Student: The target is a DUF1643 domain-containing protein from Bacillaceae: MTEVYFSKYCIEAEIKAKFNETGEYRYLLTVPFKGRDNSKHAVVIMKNPSNAGKQDENGKYISDDTVYRVLDYLFKNENNYSKVTILNLFPQIGGETKNIKDNIKTKIGKQFIQKNDKFIRNYLLELSKLKEEYHIIAAWGAYSKITESLYKQRIRDMFGLVKDQNVYRVGKMVGDRQLYPGNGKYWYDYKELLPYPGTGIH

The starting nanobody is: QVKLEESGGGLVQAGGSLRLSCAASGSTQLLDSMGWFRQAPGKEREFVADINLEVDIPYYADSVKGRFTIYRDNYKNTVYLQMNSLKPEDTAVYYCNAKNTVEDRQYWGQGTQVTVSS

In silico complex, binder last:
Amino acid sequence: MTEVYFSKYCIEAEIKAKFNETGEYRYLLTVPFKGRDNSKHAVVIMKNPSNAGKQDENGKYISDDTVYRVLDYLFKNENNYSKVTILNLFPQIGGETKNIKDNIKTKIGKQFIQKNDKFIRNYLLELSKLKEEYHIIAAWGAYSKITESLYKQRIRDMFGLVKDQNVYRVGKMVGDRQLYPGNGKYWYDYKELLPYPGTGIH
Amino acid sequence: QVKLEESGGGLVQAGGSLRLSCAASGSTQLLDSMGWFRQAPGKEREFVADINLEVDIPYYADSVKGRFTIYRDNYKNTVYLQMNSLKPEDTAVYYCNAKNTVEDRQYWGQGTQVTVSS
Repeated sequence: MTEVYFSKYCIEAEIKAKFNETGEYRYLLTVPFKGRDNSKHAVVIMKNPSNAGKQDENGKYISDDTVYRVLDYLFKNENNYSKVTILNLFPQIGGETKNIKDNIKTKIGKQFIQKNDKFIRNYLLELSKLKEEYHIIAAWGAYSKITESLYKQRIRDMFGLVKDQNVYRVGKMVGDRQLYPGNGKYWYDYKELLPYPGTGIH
Repeated sequence: QVKLEESGGGLVQAGGSLRLSCAASGSTQLLDSMGWFRQAPGKEREFVADINLEVDIPYYADSVKGRFTIYRDNYKNTVYLQMNSLKPEDTAVYYCNAKNTVEDRQYWGQGTQVTVSS
């Protein structure tokens, strides 16, 4: 298996990854950056996780292309972030051979979505008790292979979890949705984070 | 399957200090807190202190604030309880506790005896 690894500016020894016991679901991936003294924390909410945050046979943390691009963008961002935490709308680790659409209709898939939301709610509550500045960045995308009504409901549920907080986006809205970071090069064309417009995703 | 191993208990005179350790092993990545409860003979188990493992925020029972300090080693799955200014009423079996609230699971150690003589 050919693995993508984290960039040299990451503090690999301090990477945190939280999977369920079977490793089929990822709740969190946190990657700190070297040489960052300001304590700005980027909390990115993406669509669904990859195997990024698992370790290879030598104990080295593996990444993927999408995570690499998100980290690289945020490392170079004008806010000079010290670390990035990746959360997701759906906790199921997705690949081309897995169908998140079918999983989320099952009893077990729905239970893990509820566990994911419980995790995120608890995480954001504890994070809010710190004096560290953090920015919540919506990165779940404007398009999905998931049924549109289910996807929109998931996004509304996620906005319920981040209620009363400022949410940012990268790039322009396409209709009432923001650009997805894995859909080519749109993120690199936009140097600043913009406020997510109101509650227009509903 | 999380295993918790306590150490550091013993006999100490009032006013003295002890440090308890709890090492977690197994499937520890979803633990969101670790801490200590205690139980004196004939009494119910009571909360002493815990620490949130994601943000390192400690919490203490009123009876131990200012005397006990909980902290952890970021490079080991180990939590410490520094107990200072010990009183005879601190005498108890101290149990390490770890929680995974996402899976609704708790884990307990076997306990370590702390005895404070007057």

Tutor: Every structure and every statement about binding here comes from prediction, with nothing measured.

Student: Numbering sequentially along each chain, what does N to Y at binder position 52 do?

Tutor: The variant is predicted to bind much more weakly. The asparagine rests against target E126, and a tyrosine ring may be too large there, though the variant has no reliable pose to confirm this. The starting design remains the template, the best so far, on which each round builds.

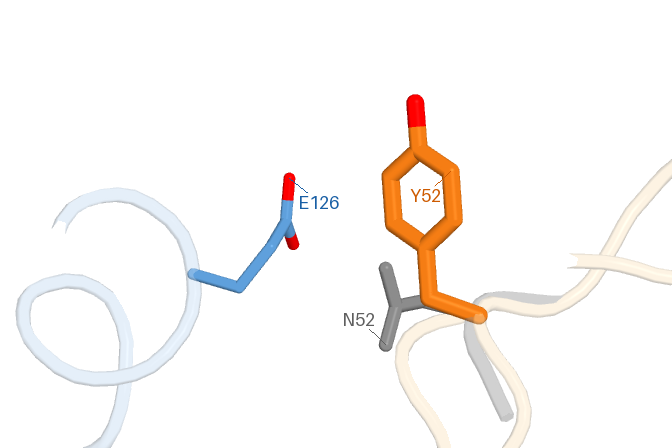
N to Y at position 52, overlaid on the template's pose near target E126, with the old side chain gray, the new one orange and target residues blue. These views use one predicted model apiece and draw its polar contacts as dashes; a bond that most other predictions lack is treated as absent in the text.

Student: What about L to S at position 30?

Tutor: Predicted binding is far weaker. This CDR1 leucine lies against target F19 and Y27, and a small polar serine probably covers those rings poorly. That is an inference, since the variant's placement is uncertain.

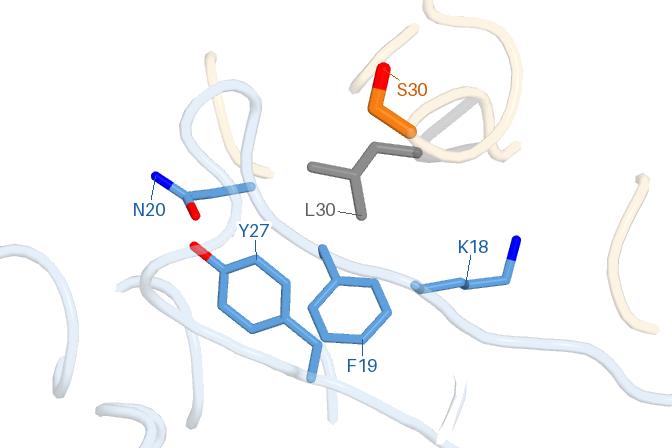
L to S at position 30, overlaid on the template's pose near target K18, F19, N20 and Y27.

Student: And I to W at position 57?

Tutor: This too is predicted to bind much more weakly. The CDR2 isoleucine sits against target K129 and L130, at the end of a helix. No dependable pose emerges with tryptophan, which may simply lack room.

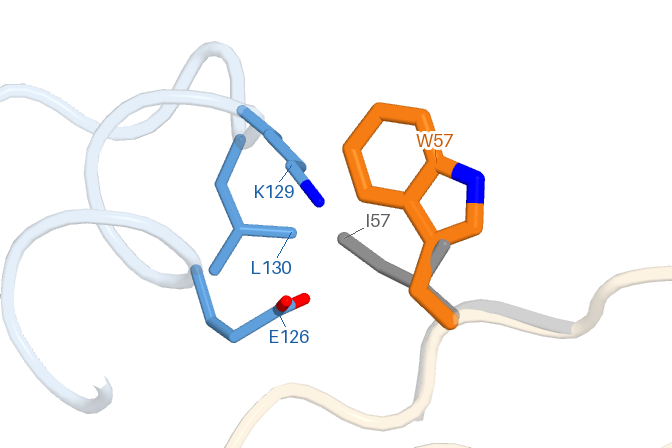
I to W at position 57, overlaid on the template's pose near target E126, K129 and L130.

Student: How does E to H at position 54 fare?

Tutor: It is predicted to bind much more tightly and becomes the template. The CDR2 glutamate forms a salt bridge with target K18 and touches L28 and Y123. Histidine gives up the bridge and nestles against K18, F119 and Y123, suggesting that this largely hydrophobic patch prefers an uncharged occupant. CDR1 adjusts too: binder L30 replaces Q29 in making a backbone hydrogen bond to target K18, and binder D32 now touches that lysine.

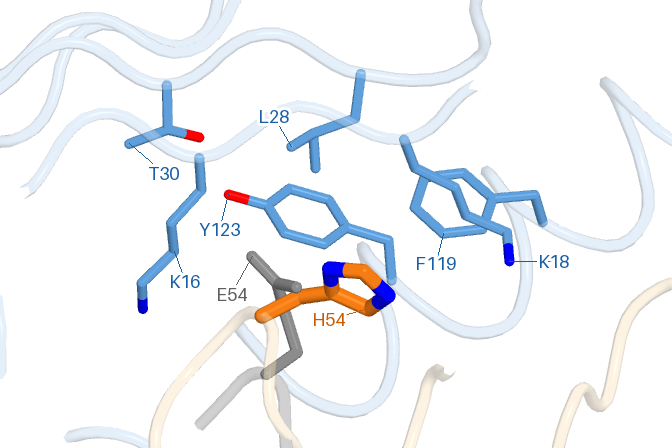
E to H at position 54, with target K18, L28, F119 and Y123.

Student: What happens with I to H at position 57?

Tutor: Predicted binding is about the same, so isoleucine stays. Histidine keeps the contact with target L130 but loses the one with E126, while binder Y59 settles against target K129, perhaps compensating.

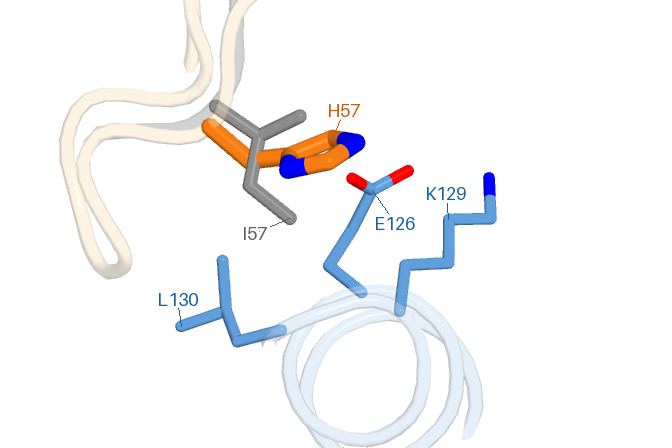
I to H at position 57, with target E126, K129 and L130.

Student: And H to L at position 54?

Tutor: The variant is predicted to bind about as tightly as the template, which keeps histidine. Leucine retains target F119, gives up K18 and Y123, and hydrogen-bonds through its backbone to K16. A ring seems unnecessary, so the earlier gain may owe more to removing glutamate.

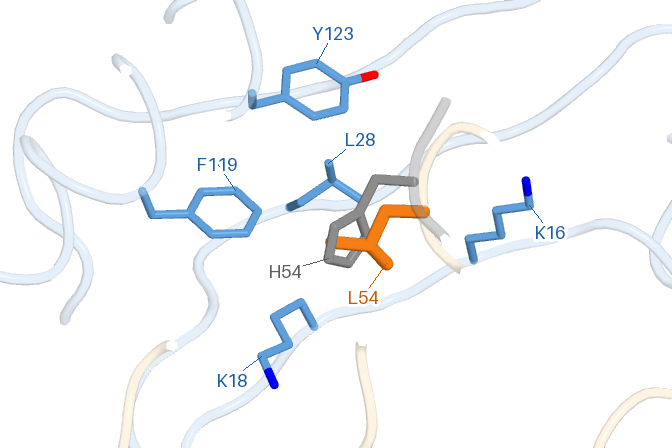
H to L at position 54, with target K16, K18, F119 and Y123.

Student: What comes of Y to W at position 59 together with R to F at position 105?

Tutor: The pair is predicted to bind more weakly and is dropped. Binder Y59 hydrogen-bonds to target E126 and K129, whereas tryptophan, lacking the hydroxyl, only grazes K129. In CDR3, phenylalanine loses the arginine's salt bridge to target E21 and finds no lasting partner. Either loss could be responsible.

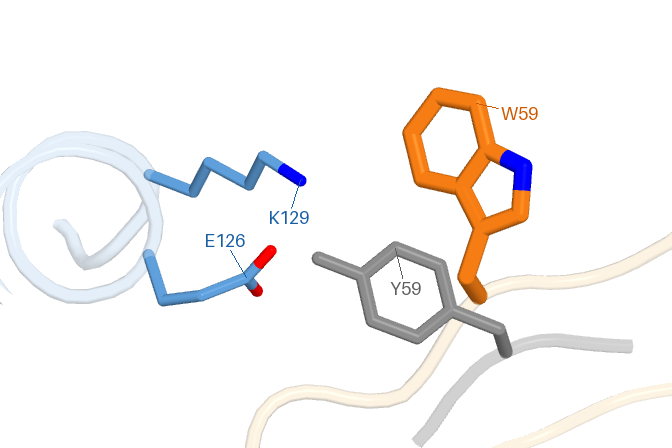
Y to W at position 59, with target E126 and K129.

Student: What about T to N at position 101 with R to S at position 105?

Tutor: This design is predicted to bind more tightly, and both changes enter the template. Asparagine preserves the threonine's backbone hydrogen bond to target K118. Serine loses the bridge to target E21, so that bridge appears dispensable here. Meanwhile binder Q29 comes to lie against target F19, their backbones hydrogen-bonded. That may explain the gain, but neither change can be credited alone.

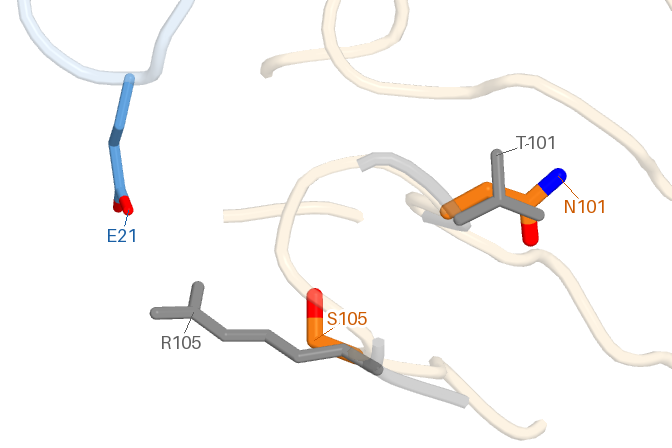
T to N at position 101 and R to S at position 105, with target E21.

Student: How does L to V at position 30 turn out?

Tutor: Tighter binding is predicted, making this the template. Valine keeps the backbone hydrogen bond to target K18 and the contact with E21, losing only N20. The contacts do not explain the gain. Unlike serine, valine stays hydrophobic, and its compact, branched shape might steady the loop.

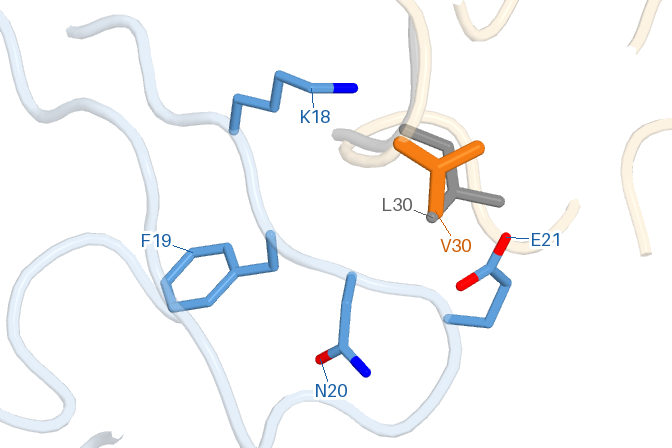
L to V at position 30, with target K18, F19, N20 and E21.

Student: And K to R at position 99?

Tutor: Predicted binding is essentially unchanged, and lysine stays. Both side chains are positive, and neither makes a persistent contact with the target from this CDR3 position.

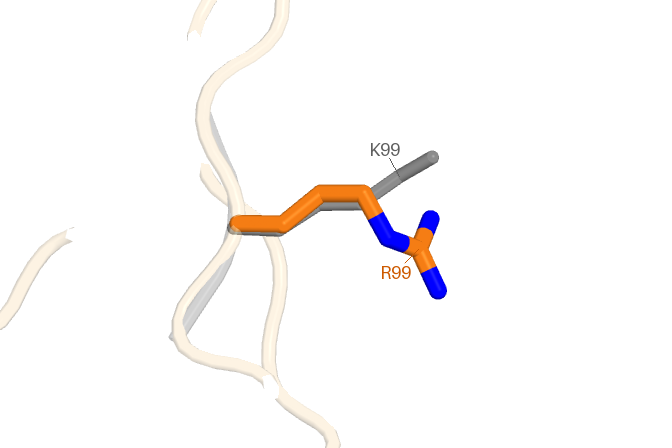
K to R at position 99, with no target residue near enough to draw.

Student: What does a round with D to G at position 32 and L to Y at position 53 give?

Tutor: A design predicted to bind far more weakly. Binder D32 lies against target K18 and forms a salt bridge with it, while glycine hardly reaches it. Position 53 goes from brushing target K16 to making a backbone hydrogen bond with it. The lost charge pair is a plausible cause, but the tyrosine could also contribute.

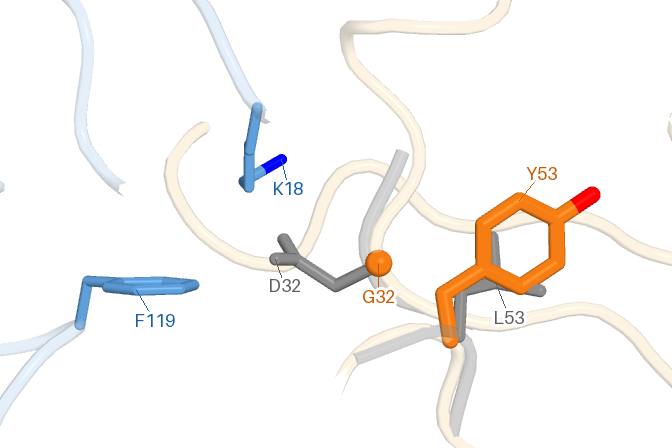
D to G at position 32 and L to Y at position 53, with target K18 and F119.

Student: What about H to V at position 54 plus N to K at position 100?

Tutor: Together they are predicted to weaken binding greatly. Valine keeps target K18, L28 and Y123 and adds a backbone hydrogen bond to K16, but loses F119. Position 100 trades its hydrogen bond to target K18 for a salt bridge with E21. Binder V30 and D32 also let go of K18, although binder L31 and N101 pick it up. This rearrangement may be the cost, and either change could drive it.

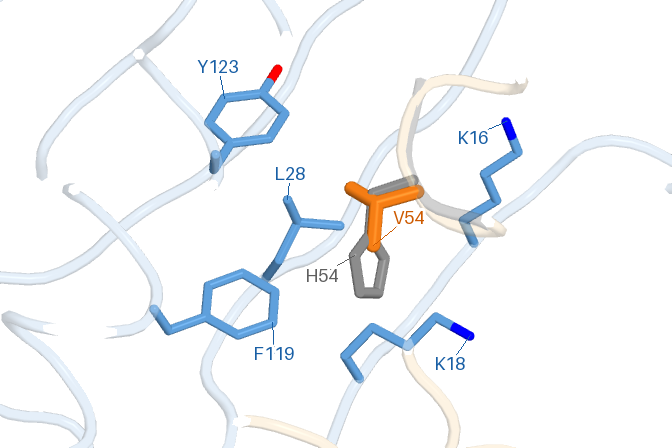
H to V at position 54, with target K16, K18, L28, F119 and Y123.

Student: And L to P at position 53?

Tutor: The proline variant is predicted to bind much more weakly. A glancing contact with target K16 becomes a backbone hydrogen bond, while binder Q29 loses its bond to the backbone of target G53. These shifts hardly explain so large a drop. Proline's rigid backbone may strain CDR2.

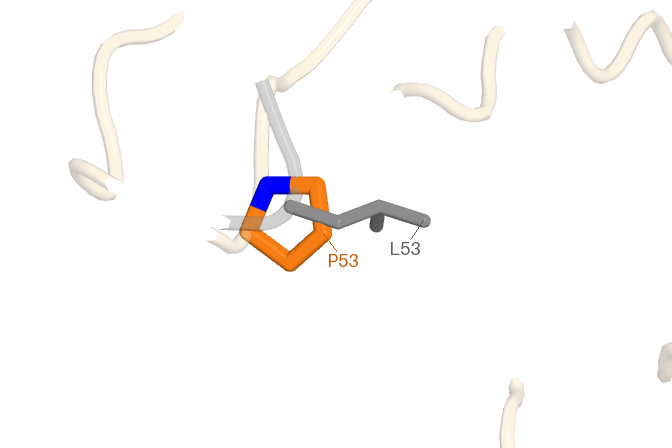
L to P at position 53, with no target residue near enough to draw.

Student: What does D to F at position 32 do?

Tutor: Much weaker binding is predicted. Phenylalanine touches target K18, Y27 and F119, but cannot form the aspartate's salt bridge, and binder V30 and H54 lose their own contacts with K18. Extra hydrophobic contact apparently cannot replace the network around that lysine.

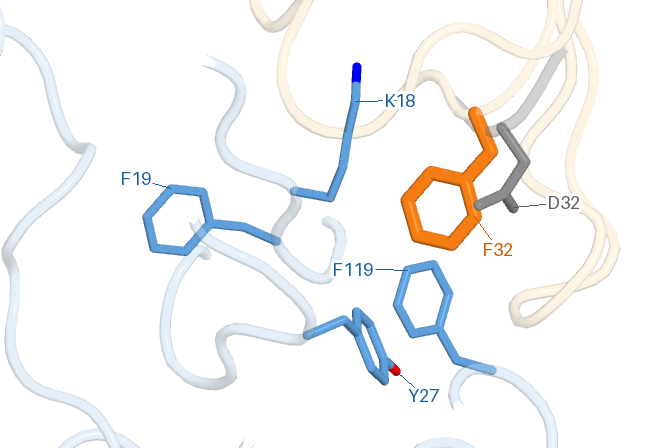
D to F at position 32, with target K18, F19, Y27 and F119.

Student: How about E to D at position 103?

Tutor: It is predicted to bind about equally well, so the template keeps glutamate. The shorter aspartate no longer lies along target K115 but holds the salt bridge, suggesting that charge matters more than length.

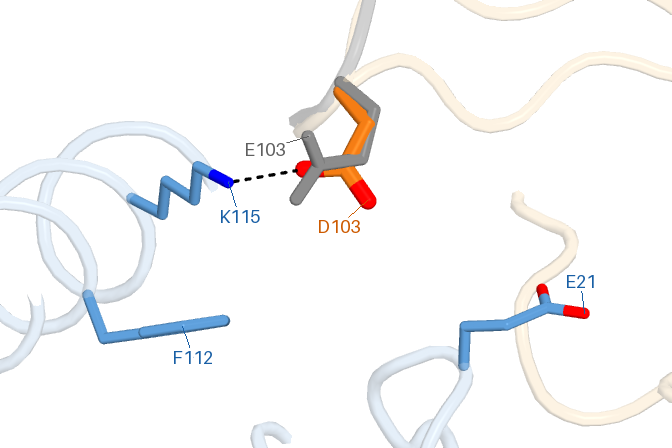
E to D at position 103, with target E21, F112 and K115.

Student: And D to N at position 32 with I to D at position 57?

Tutor: This variant is predicted to bind far more weakly. Asparagine resembles aspartate but is neutral, and the bridge to target K18 disappears. The new D57 still touches target L130 but brings a negative charge near E126, and binder Y59 loses its hydrogen bonds to E126 and K129. Both changes look costly, though their shares cannot be separated.

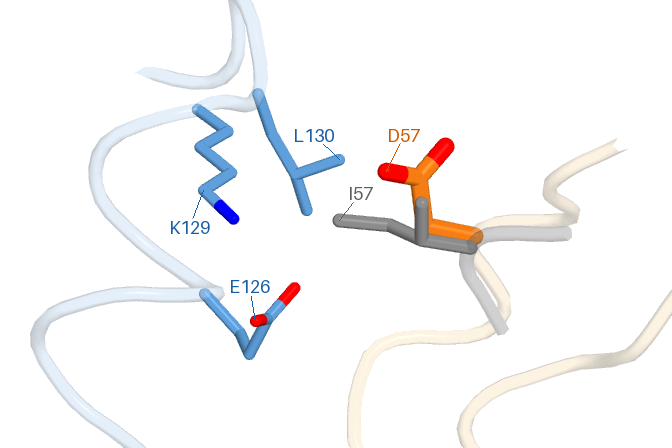
I to D at position 57, with target E126, K129 and L130.

Student: Which design comes out best overall?

Tutor: The template carrying L to V at position 30, E to H at position 54, T to N at position 101 and R to S at position 105. It has a confidently modelled interface and is predicted to bind much more tightly than the start: QVKLEESGGGLVQAGGSLRLSCAASGSTQVLDSMGWFRQAPGKEREFVADINLHVDIPYYADSVKGRFTIYRDNYKNTVYLQMNSLKPEDTAVYYCNAKNNVEDSQYWGQGTQVTVSS

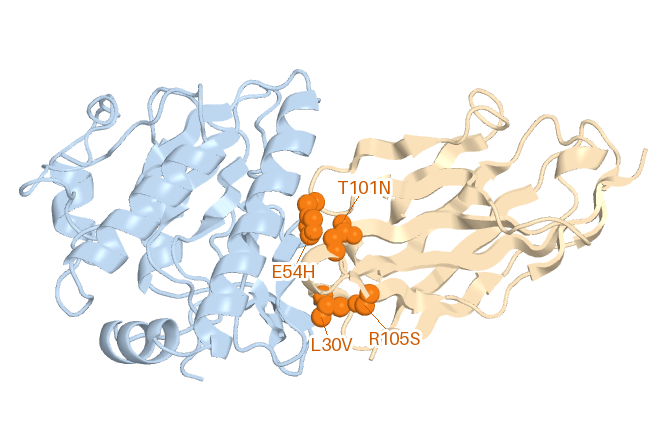
The final complex, with the target pale blue, the binder pale orange and the changed side chains as orange spheres.

Student: So what does this target want from a binder?

Tutor: The predictions favor surrounding target K18 with an aspartate at binder position 32, an asparagine at 100 and the backbone of a compact hydrophobic residue at 30. At 54 they favor histidine or leucine against target F119. Beside target E126, K129 and L130, they favor a hydrogen-bonding tyrosine at 59 and a medium-sized, uncharged residue at 57. In the modelled CDR3, V102 covers target Y27 and F119, and acidic residues at 103 and 104 pair with target K115 and K118, though 102 and 104 are never varied.

The predictions disfavor serine at 30, phenylalanine at 32, tyrosine at 52, proline at 53, glutamate at 54 and tryptophan at 57. Every variant lacking the negative charge at 32 is predicted to bind much more weakly, and an acid beside target E126 is probably best avoided too.